Designing a minibinder against a PCRF domain-containing protein

The starting design was a 91-residue minibinder that laid two helices against a helical surface of its target, a PCRF domain-containing protein from Nitrospirota. All structures and effects described here came from computation, not from experiment.

Target sequence, possibly a single domain of the protein: MEKGVKESLGGVMQAMMRLNDQFEDKVKALRLQGRDEQELSELIKGAMAMKDAAGIYLAWANHYIERLEKTEGLDLDELSEGGGRNV

Starting binder sequence: DATKNFVRAVLRSAIASLRVLLGMAREARANPGDIEARRFAVKMWRLLRKSVRRLKSVYEGASDPRPDEEIEELLRQAESLLRRIRRTLGI

Co-folded model of the target and the binder:
Amino acid sequence: MEKGVKESLGGVMQAMMRLNDQFEDKVKALRLQGRDEQELSELIKGAMAMKDAAGIYLAWANHYIERLEKTEGLDLDELSEGGGRNV
Amino acid sequence: DATKNFVRAVLRSAIASLRVLLGMAREARANPGDIEARRFAVKMWRLLRKSVRRLKSVYEGASDPRPDEEIEELLRQAESLLRRIRRTLGI
């Protein structure tokens, strides 16, 4: 049940890491092929900015998923103690 | 210019995050017993500060050196928010 949201976050994190790794590997390959160093420097800076943005997204996502889980837990406790079965 | 479009989009997102974070920083200051809230706010402030600094570097190093008024205004807003959050958290 709650596994869906947390599992989705884990999948997103793994996908972001794979993208970053593949991007960096591609830049390294282009450097070994003698491509323009200034263009490669711009790509590296962009990749680092993308990695920073992903870190921010993941930190927010983890924070709000934890809050969602706490809110869900409180609702379950209230329903259990309230004795109601419907709603 | 793809580089400037990227910087603009990520800066807008960073500013939205910074506005939420300012509110969280004020709550953390008002409730110092909530150590986790303060720890998270400091963590987010450091991440956003690093991101804003890198976005500025990406913008300044763009192959098109022409000034972009919107990006420069967004940078001023982000830096102002970072300073306000820093003061609120006392770091």
């Amino acid at each position: 049940m709650e596994k869906g949201v947390k599992e989705s976050l884990g999948g997103v994190m793994q996908a972001m890491m794979r993208l970053n790794d593949q991007f960096e590997d591609k830049v390294k390959a282009l450097r070994l092929q003698g491509r323009d160093e200034q263009e490669l420097s711009e790509l590296i800076k962009g990749a680092m900015a993308m990695k920073d943005a992903a870190g921010i997204y993941l930190a927010w996502a983890n924070h709000y998923i934890e809050r969602l889980e706490k809110t869900e837990g409180l609702d379950l406790d209230e329903l259990s103690e309230g004795g109601g079965r419907n709603v | 210019d793809a580089t400037k479009n990227f910087v603009r989009a990520v800066l807008r997102s960073a500013i939205a995050s910074l506005r939420v974070l300012l509110g969280m920083a004020r709550e953390a200051r008002a409730n110092p017993g909530d150590i986790e809230a303060r720890r998270f706010a400091v963590k987010m402030w450091r991440l956003l500060r690093k991101s804003v600094r890198r976005l500025k570097s990406v913008y300044e190093g763009a192959s098109d050196p022409r000034p972009d008024e919107e990006i420069e205004e967004l940078l001023r807003q982000a830096e102002s928010l970072l300073r306000r959050i820093r003061r609120t958290l006392g770091i």

At one end of the interface, binder residues Ser17, Val20, Met24, Phe40 and Met44 gathered around target Trp60. In the middle, binder Leu48 met target Ile56, while binder Lys50 and Arg54 lay against target Asp52. At the other end, binder Phe6 rested on target Ala49 and Met50, and binder Val58 on target Lys45.

Relative to the starting design, F6M+R54K made a poorer predicted binder. Binder Arg54 had lain along target Met48 and Ala49 and formed a salt bridge with Asp52. Lysine kept the charge, but the mutant could not be placed reliably, so the cause was unclear. The starting design remained the current lead.

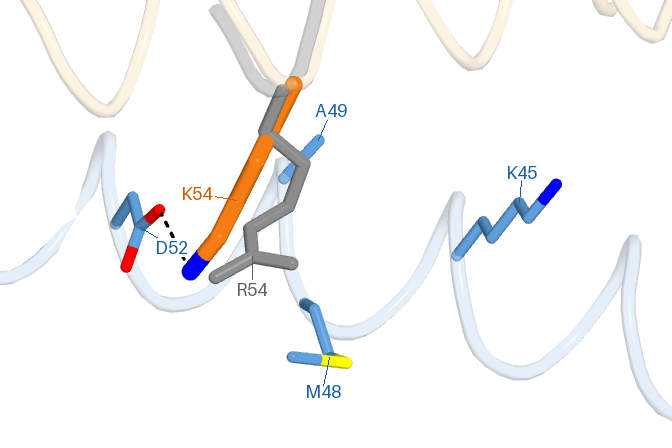
R54K near target Met48, Ala49 and Asp52, with the old side chain gray, the new one orange and target residues blue. These views use one predicted model apiece and draw its polar contacts as dashes; the text counts only contacts that most of the models share.

The F6M+V20M form was predicted to grip the target about as tightly as the current lead. Binder Met6 kept target Met50 but lost Ala49, while the longer side chain at binder position 20 reached target Tyr64 as well as Trp60. Binder Leu21 also picked up Trp60, and binder Lys50 left target Asp52. Gains and losses may have cancelled, and neither mutation was kept.

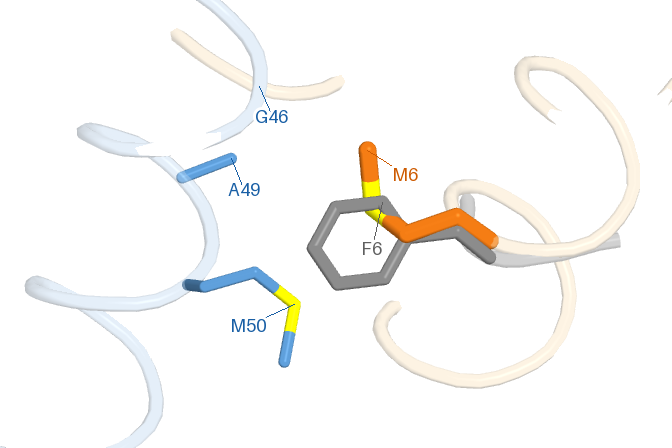
F6M beside target Gly46, Ala49 and Met50.

Next came F40L. It hurt predicted binding badly. Binder Phe40 had rested against target Trp60 and His63, and with leucine no dependable binding mode emerged. A smaller, branched side chain probably could not replace a broad ring against these aromatic neighbors.

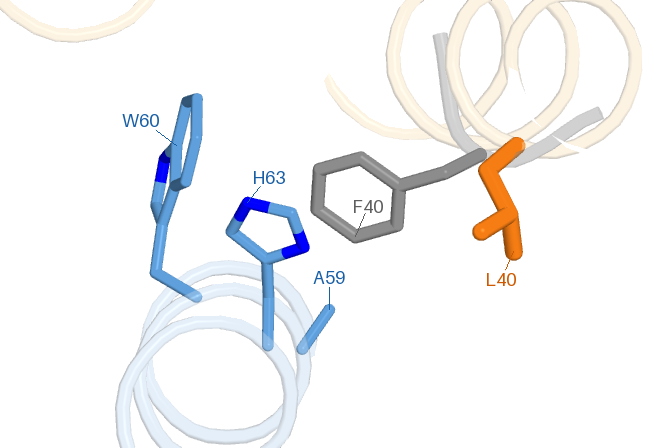
F40L laid onto the earlier design's pose, with target Ala59, Trp60 and His63.

Engineered into the current lead, W45F+S51L greatly loosened predicted binding. Binder Trp45 had made no lasting target contact, and binder Ser51 had only grazed target Asp52 and Ile56. The mutant's placement was uncertain. Leucine may have crowded the middle of the interface, although losing the tryptophan could also have mattered.

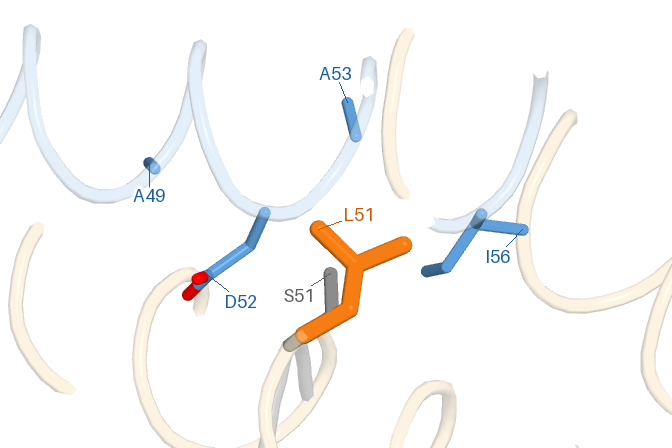
S51L laid onto the earlier design's pose, with target Asp52, Ala53 and Ile56.

According to the prediction, the L48M+K50A mutant bound worse than the current lead. It replaced the binder's leucine on target Ile56 with a more flexible chain and removed a positive charge beside target Asp52. Either could have been costly, and there was no trustworthy complex to inspect.

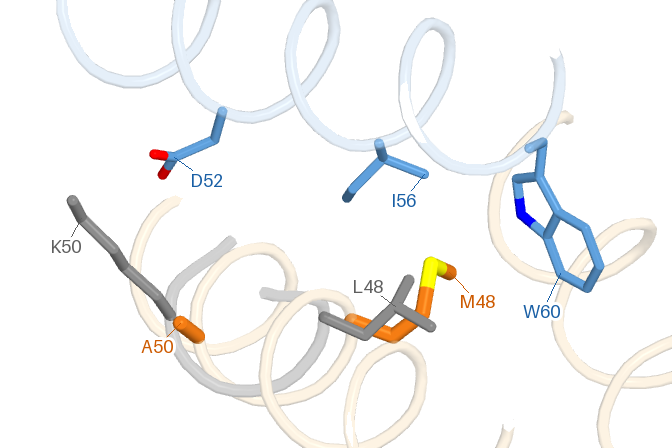
L48M+K50A with target Asp52, Ile56 and Trp60.

In the next mutant, V7A+V10Q raised predicted binding. The contacts did not explain why. Binder position 7 had no stable target contact before or after, binder Gln10 brushed target Ala53 just as valine had, and binder Lys50 lost its packing against target Asp52. Both mutations were carried forward as the current lead.

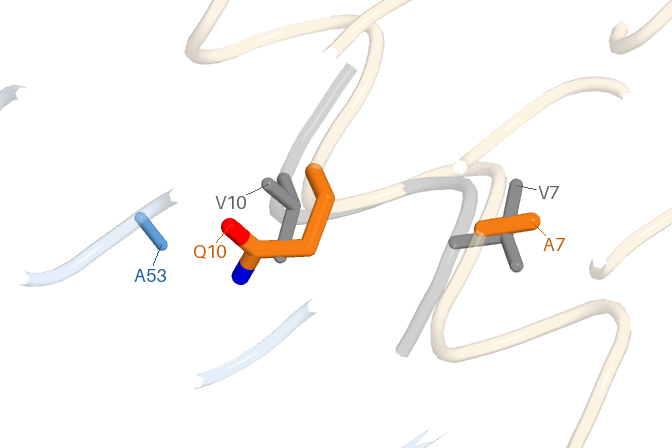
V7A+V10Q with target Ala53.

Relative to the current lead, S17Q made a better predicted binder. Binder Ser17 had both packed against target Trp60 and hydrogen-bonded to it, and glutamine kept only the hydrogen bond. Binder Lys50 returned to target Asp52, while binder Val20 and Arg54 lost their packing on Trp60 and Asp52, respectively. The longer amide may have allowed the hydrogen bond at a more comfortable spacing between the helices. S17Q joined the lead.

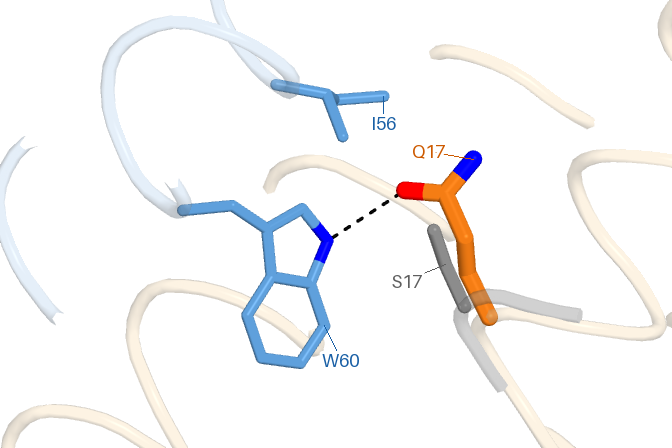
S17Q with target Ile56 and Trp60.

The V20M+L47F form was predicted to grip the target far less tightly than this new lead. Binder Val20 had been skimming target Trp60, and binder Leu47 target Gly55, Ile56 and Ala59. No clear arrangement was found for the mutant. Since V20M had been tolerated in an earlier pairing, the bulky ring at position 47 was the likelier cause.

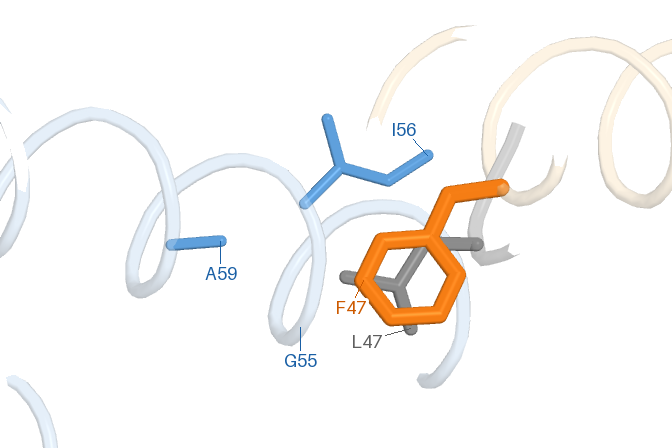
L47F with target Gly55, Ile56 and Ala59.

Then came F40E+K50R. It severely hurt predicted binding. Arginine kept the charge with which binder Lys50 by now formed a salt bridge to target Asp52, but glutamate put a carboxylate where the binder's ring had met target Trp60 and His63. That seemed the more disruptive change, though the complex was too uncertain to confirm it.

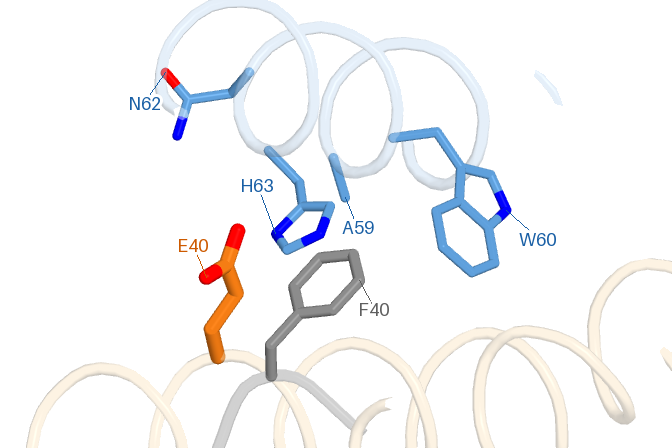
F40E with target Ala59, Trp60 and His63.

Introduced into the current lead, Q17K+L55M sharply loosened predicted binding. Binder Gln17 had hydrogen-bonded to target Trp60, and binder Leu55 had lightly touched target Ala49. The mutant had no reliable placement. Unlike serine or glutamine, charged lysine cannot accept a hydrogen bond from the tryptophan ring's NH, which may account for part of the loss.

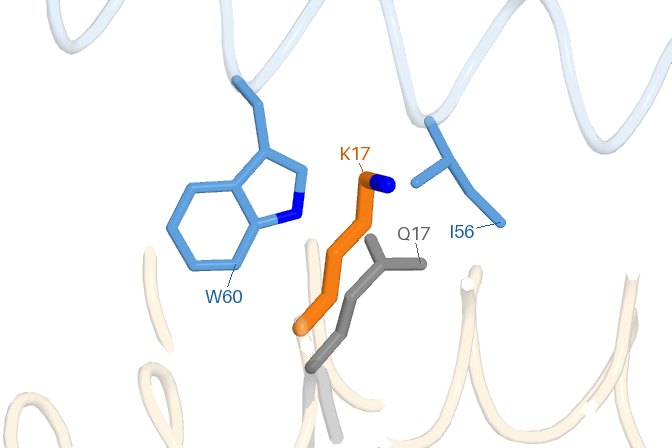
Q17K with target Ile56 and Trp60.

According to the prediction, the V20I+F40Y mutant bound far worse than the current lead. The binder sat differently, with its Ile20 on target Tyr57 instead of near Trp60, and its Tyr40 touching target Ile56 and Ala59 in addition to Trp60 and His63. More neighbors for one residue evidently did not mean a better interface overall.

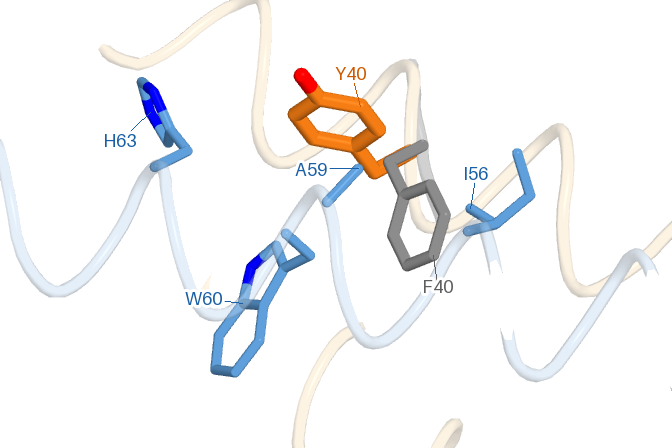
F40Y with target Ile56, Ala59, Trp60 and His63, the old binder laid onto the new pose.

In turn, K50R+V58I lowered predicted binding. Binder Arg50 kept the salt bridge to target Asp52 but not lysine's packing, and binder Ile58 met target Lys45 as valine had. Binder Val20 regained target Trp60, but a backbone hydrogen bond between binder Ser63 and target Glu42 disappeared. The larger side chains may have nudged that end of the binder out of position.

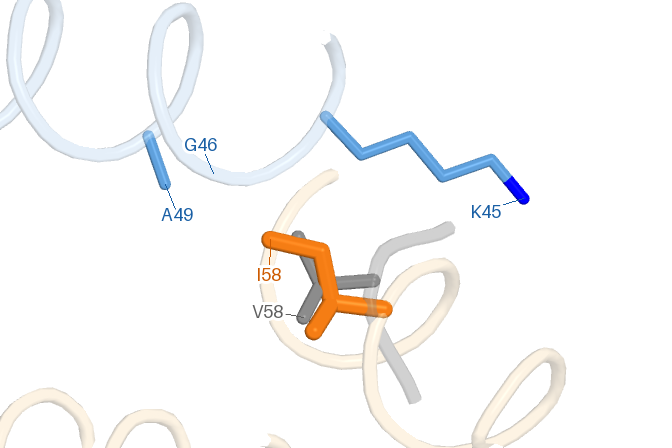
V58I with target Lys45, Gly46 and Ala49.

Relative to the current lead, V20Y+R54L made a much poorer predicted binder. Binder Tyr20 lay against target Trp60 and Tyr64, hydrogen-bonding to the latter, and binder Glu36 gained a salt bridge to target Lys70. Binder Leu54 covered target Met48, Ala49 and Asp52 but could not replace arginine's salt bridge, and binder Lys50 also let go of Asp52. Leaving that acid without its positive partners probably outweighed the gains.

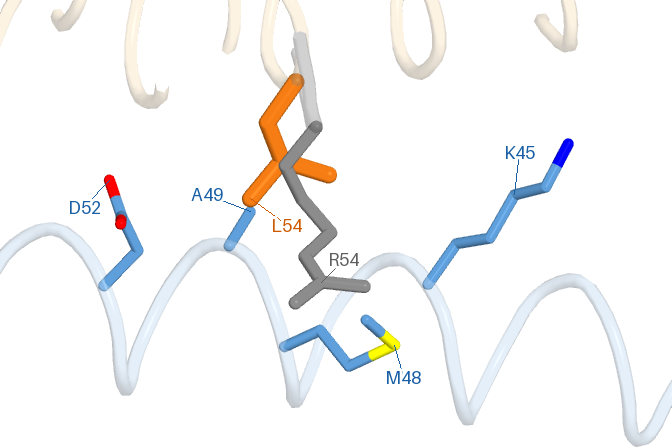
R54L with target Met48, Ala49 and Asp52.

The S51A form was predicted to grip the target far less tightly. Binder Ser51 had made only glancing contact with target Asp52 and Ile56, yet removing its hydroxyl left no convincing complex. Both a smaller and a larger nonpolar residue had now appeared here in poor mutants, suggesting a role for the hydroxyl that the contacts did not reveal.

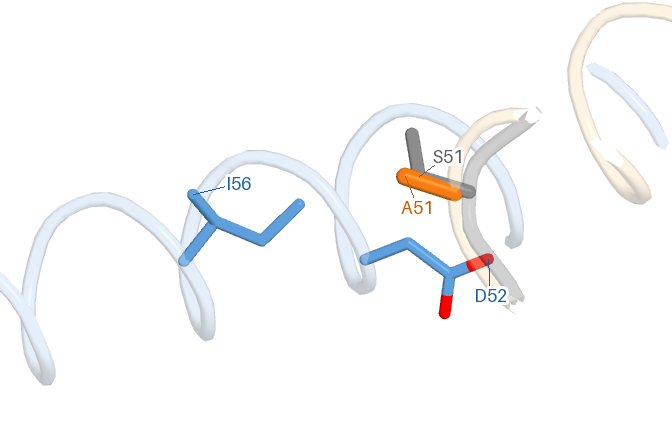
S51A laid onto the earlier design's pose, with target Asp52 and Ile56.

The next mutation was F40K. It hurt predicted binding greatly, and the binder's position became uncertain. Like glutamate, lysine offered a charged, flexible chain where target Trp60 and His63 seemed to prefer a flat, nonpolar face.

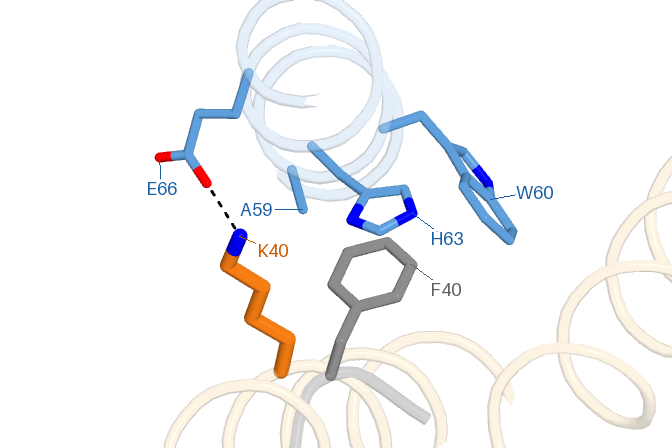
F40K with target Trp60, His63 and Glu66.

Built into the current lead, Q10E+L55F greatly loosened predicted binding. Binder Gln10 and Leu55 had only just reached target Ala53 and Ala49, respectively, and the mutant could not be positioned with confidence. A new charge or a larger ring may have fitted poorly against these small nonpolar residues.

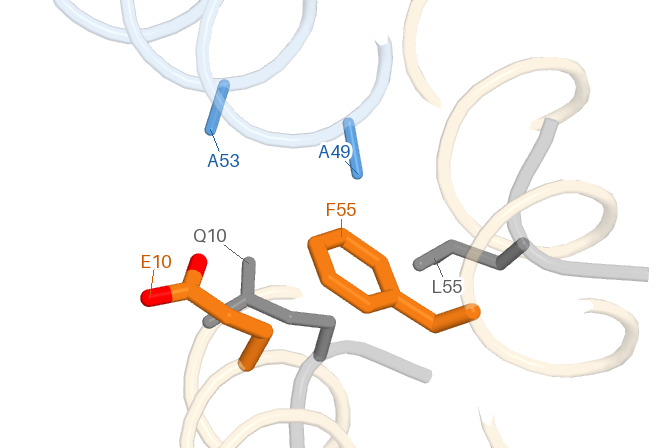
Q10E+L55F with target Ala49 and Ala53.

According to the prediction, the F40Y+L47M mutant bound far worse than the current lead. It altered the binder's ring on target Trp60 and His63 and its leucine near target Ile56, and gave no well-defined complex. Tyrosine's hydroxyl may have been hard to accommodate, although F40Y was never tested alone.

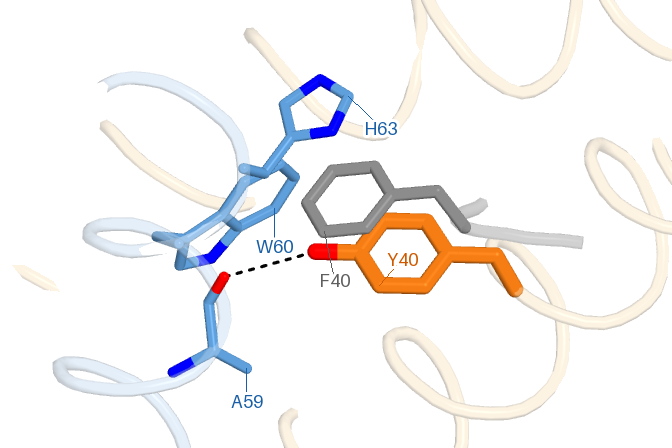
F40Y with target Ala59, Trp60 and His63.

On the same lead, D1S+L48F raised predicted binding, and both mutations were kept. Binder position 1, in a loop, made no persistent target contact as either residue. Binder Phe48 rested on target Ile56 as leucine had, and its larger surface plausibly covered that hydrophobic side chain better, but the two mutations were not separated.

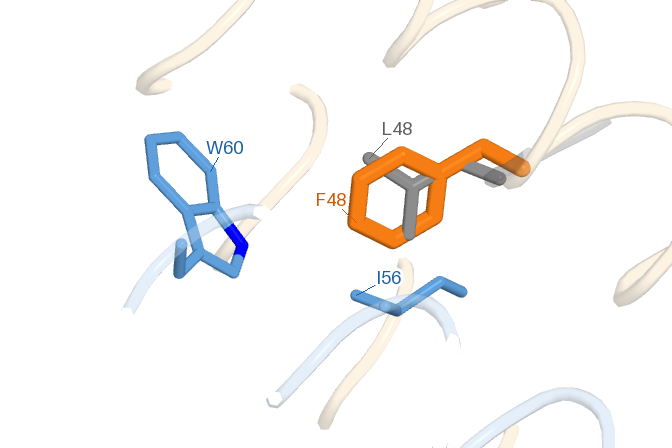
L48F with target Ile56 and Trp60.

The best design overall therefore carried D1S+V7A+V10Q+S17Q+L48F. It was predicted to bind far better than the starting design, with a confidently modelled interface.

Final binder sequence: SATKNFARAQLRSAIAQLRVLLGMAREARANPGDIEARRFAVKMWRLFRKSVRRLKSVYEGASDPRPDEEIEELLRQAESLLRRIRRTLGI

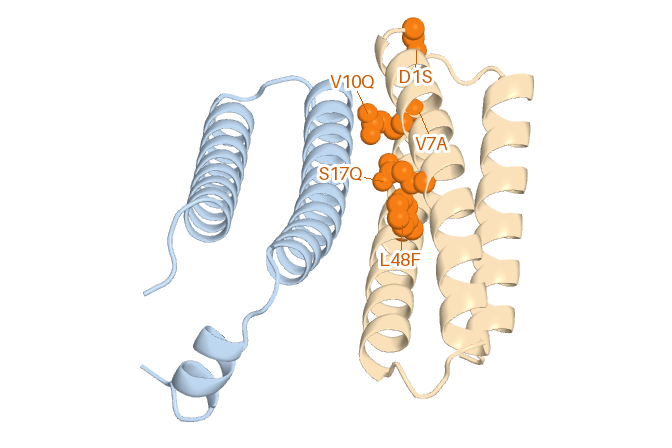
The whole final complex, with the target pale blue, the binder pale orange and side chains that differ from the start as orange spheres.

Taken together, the predictions favored a binder that surrounded target Trp60 with nonpolar side chains, Met24, Phe40 and Met44, and offered it a neutral hydrogen-bonding partner at position 17, where glutamine beat serine. Binder Phe40, which also met target His63, was especially sensitive, since every mutant that replaced it fared far worse. Target Ile56 was covered by the binder's hydrophobic Leu47 and Phe48.

Around target Asp52, the predictions favored positive charge from binder Lys50 and Arg54, with the small, polar Ser51 alongside. Beyond it, binder Phe6 on target Ala49 and Met50 and binder Val58 on target Lys45 supplied nonpolar packing, while backbone hydrogen bonds linked binder Gly61 and Ser63 to target Gln38 and Glu42. Binder Ala7 and Gln10 were favored as a pair despite making little contact.

The clearest things to avoid in the binder were replacing Phe40 and removing the Ser51 hydroxyl. With less certainty, because the mutations came in pairs, the predictions also disfavored changing Lys50 or Arg54, placing a charge at position 10 or 17, and adding a ring at position 47 or 55.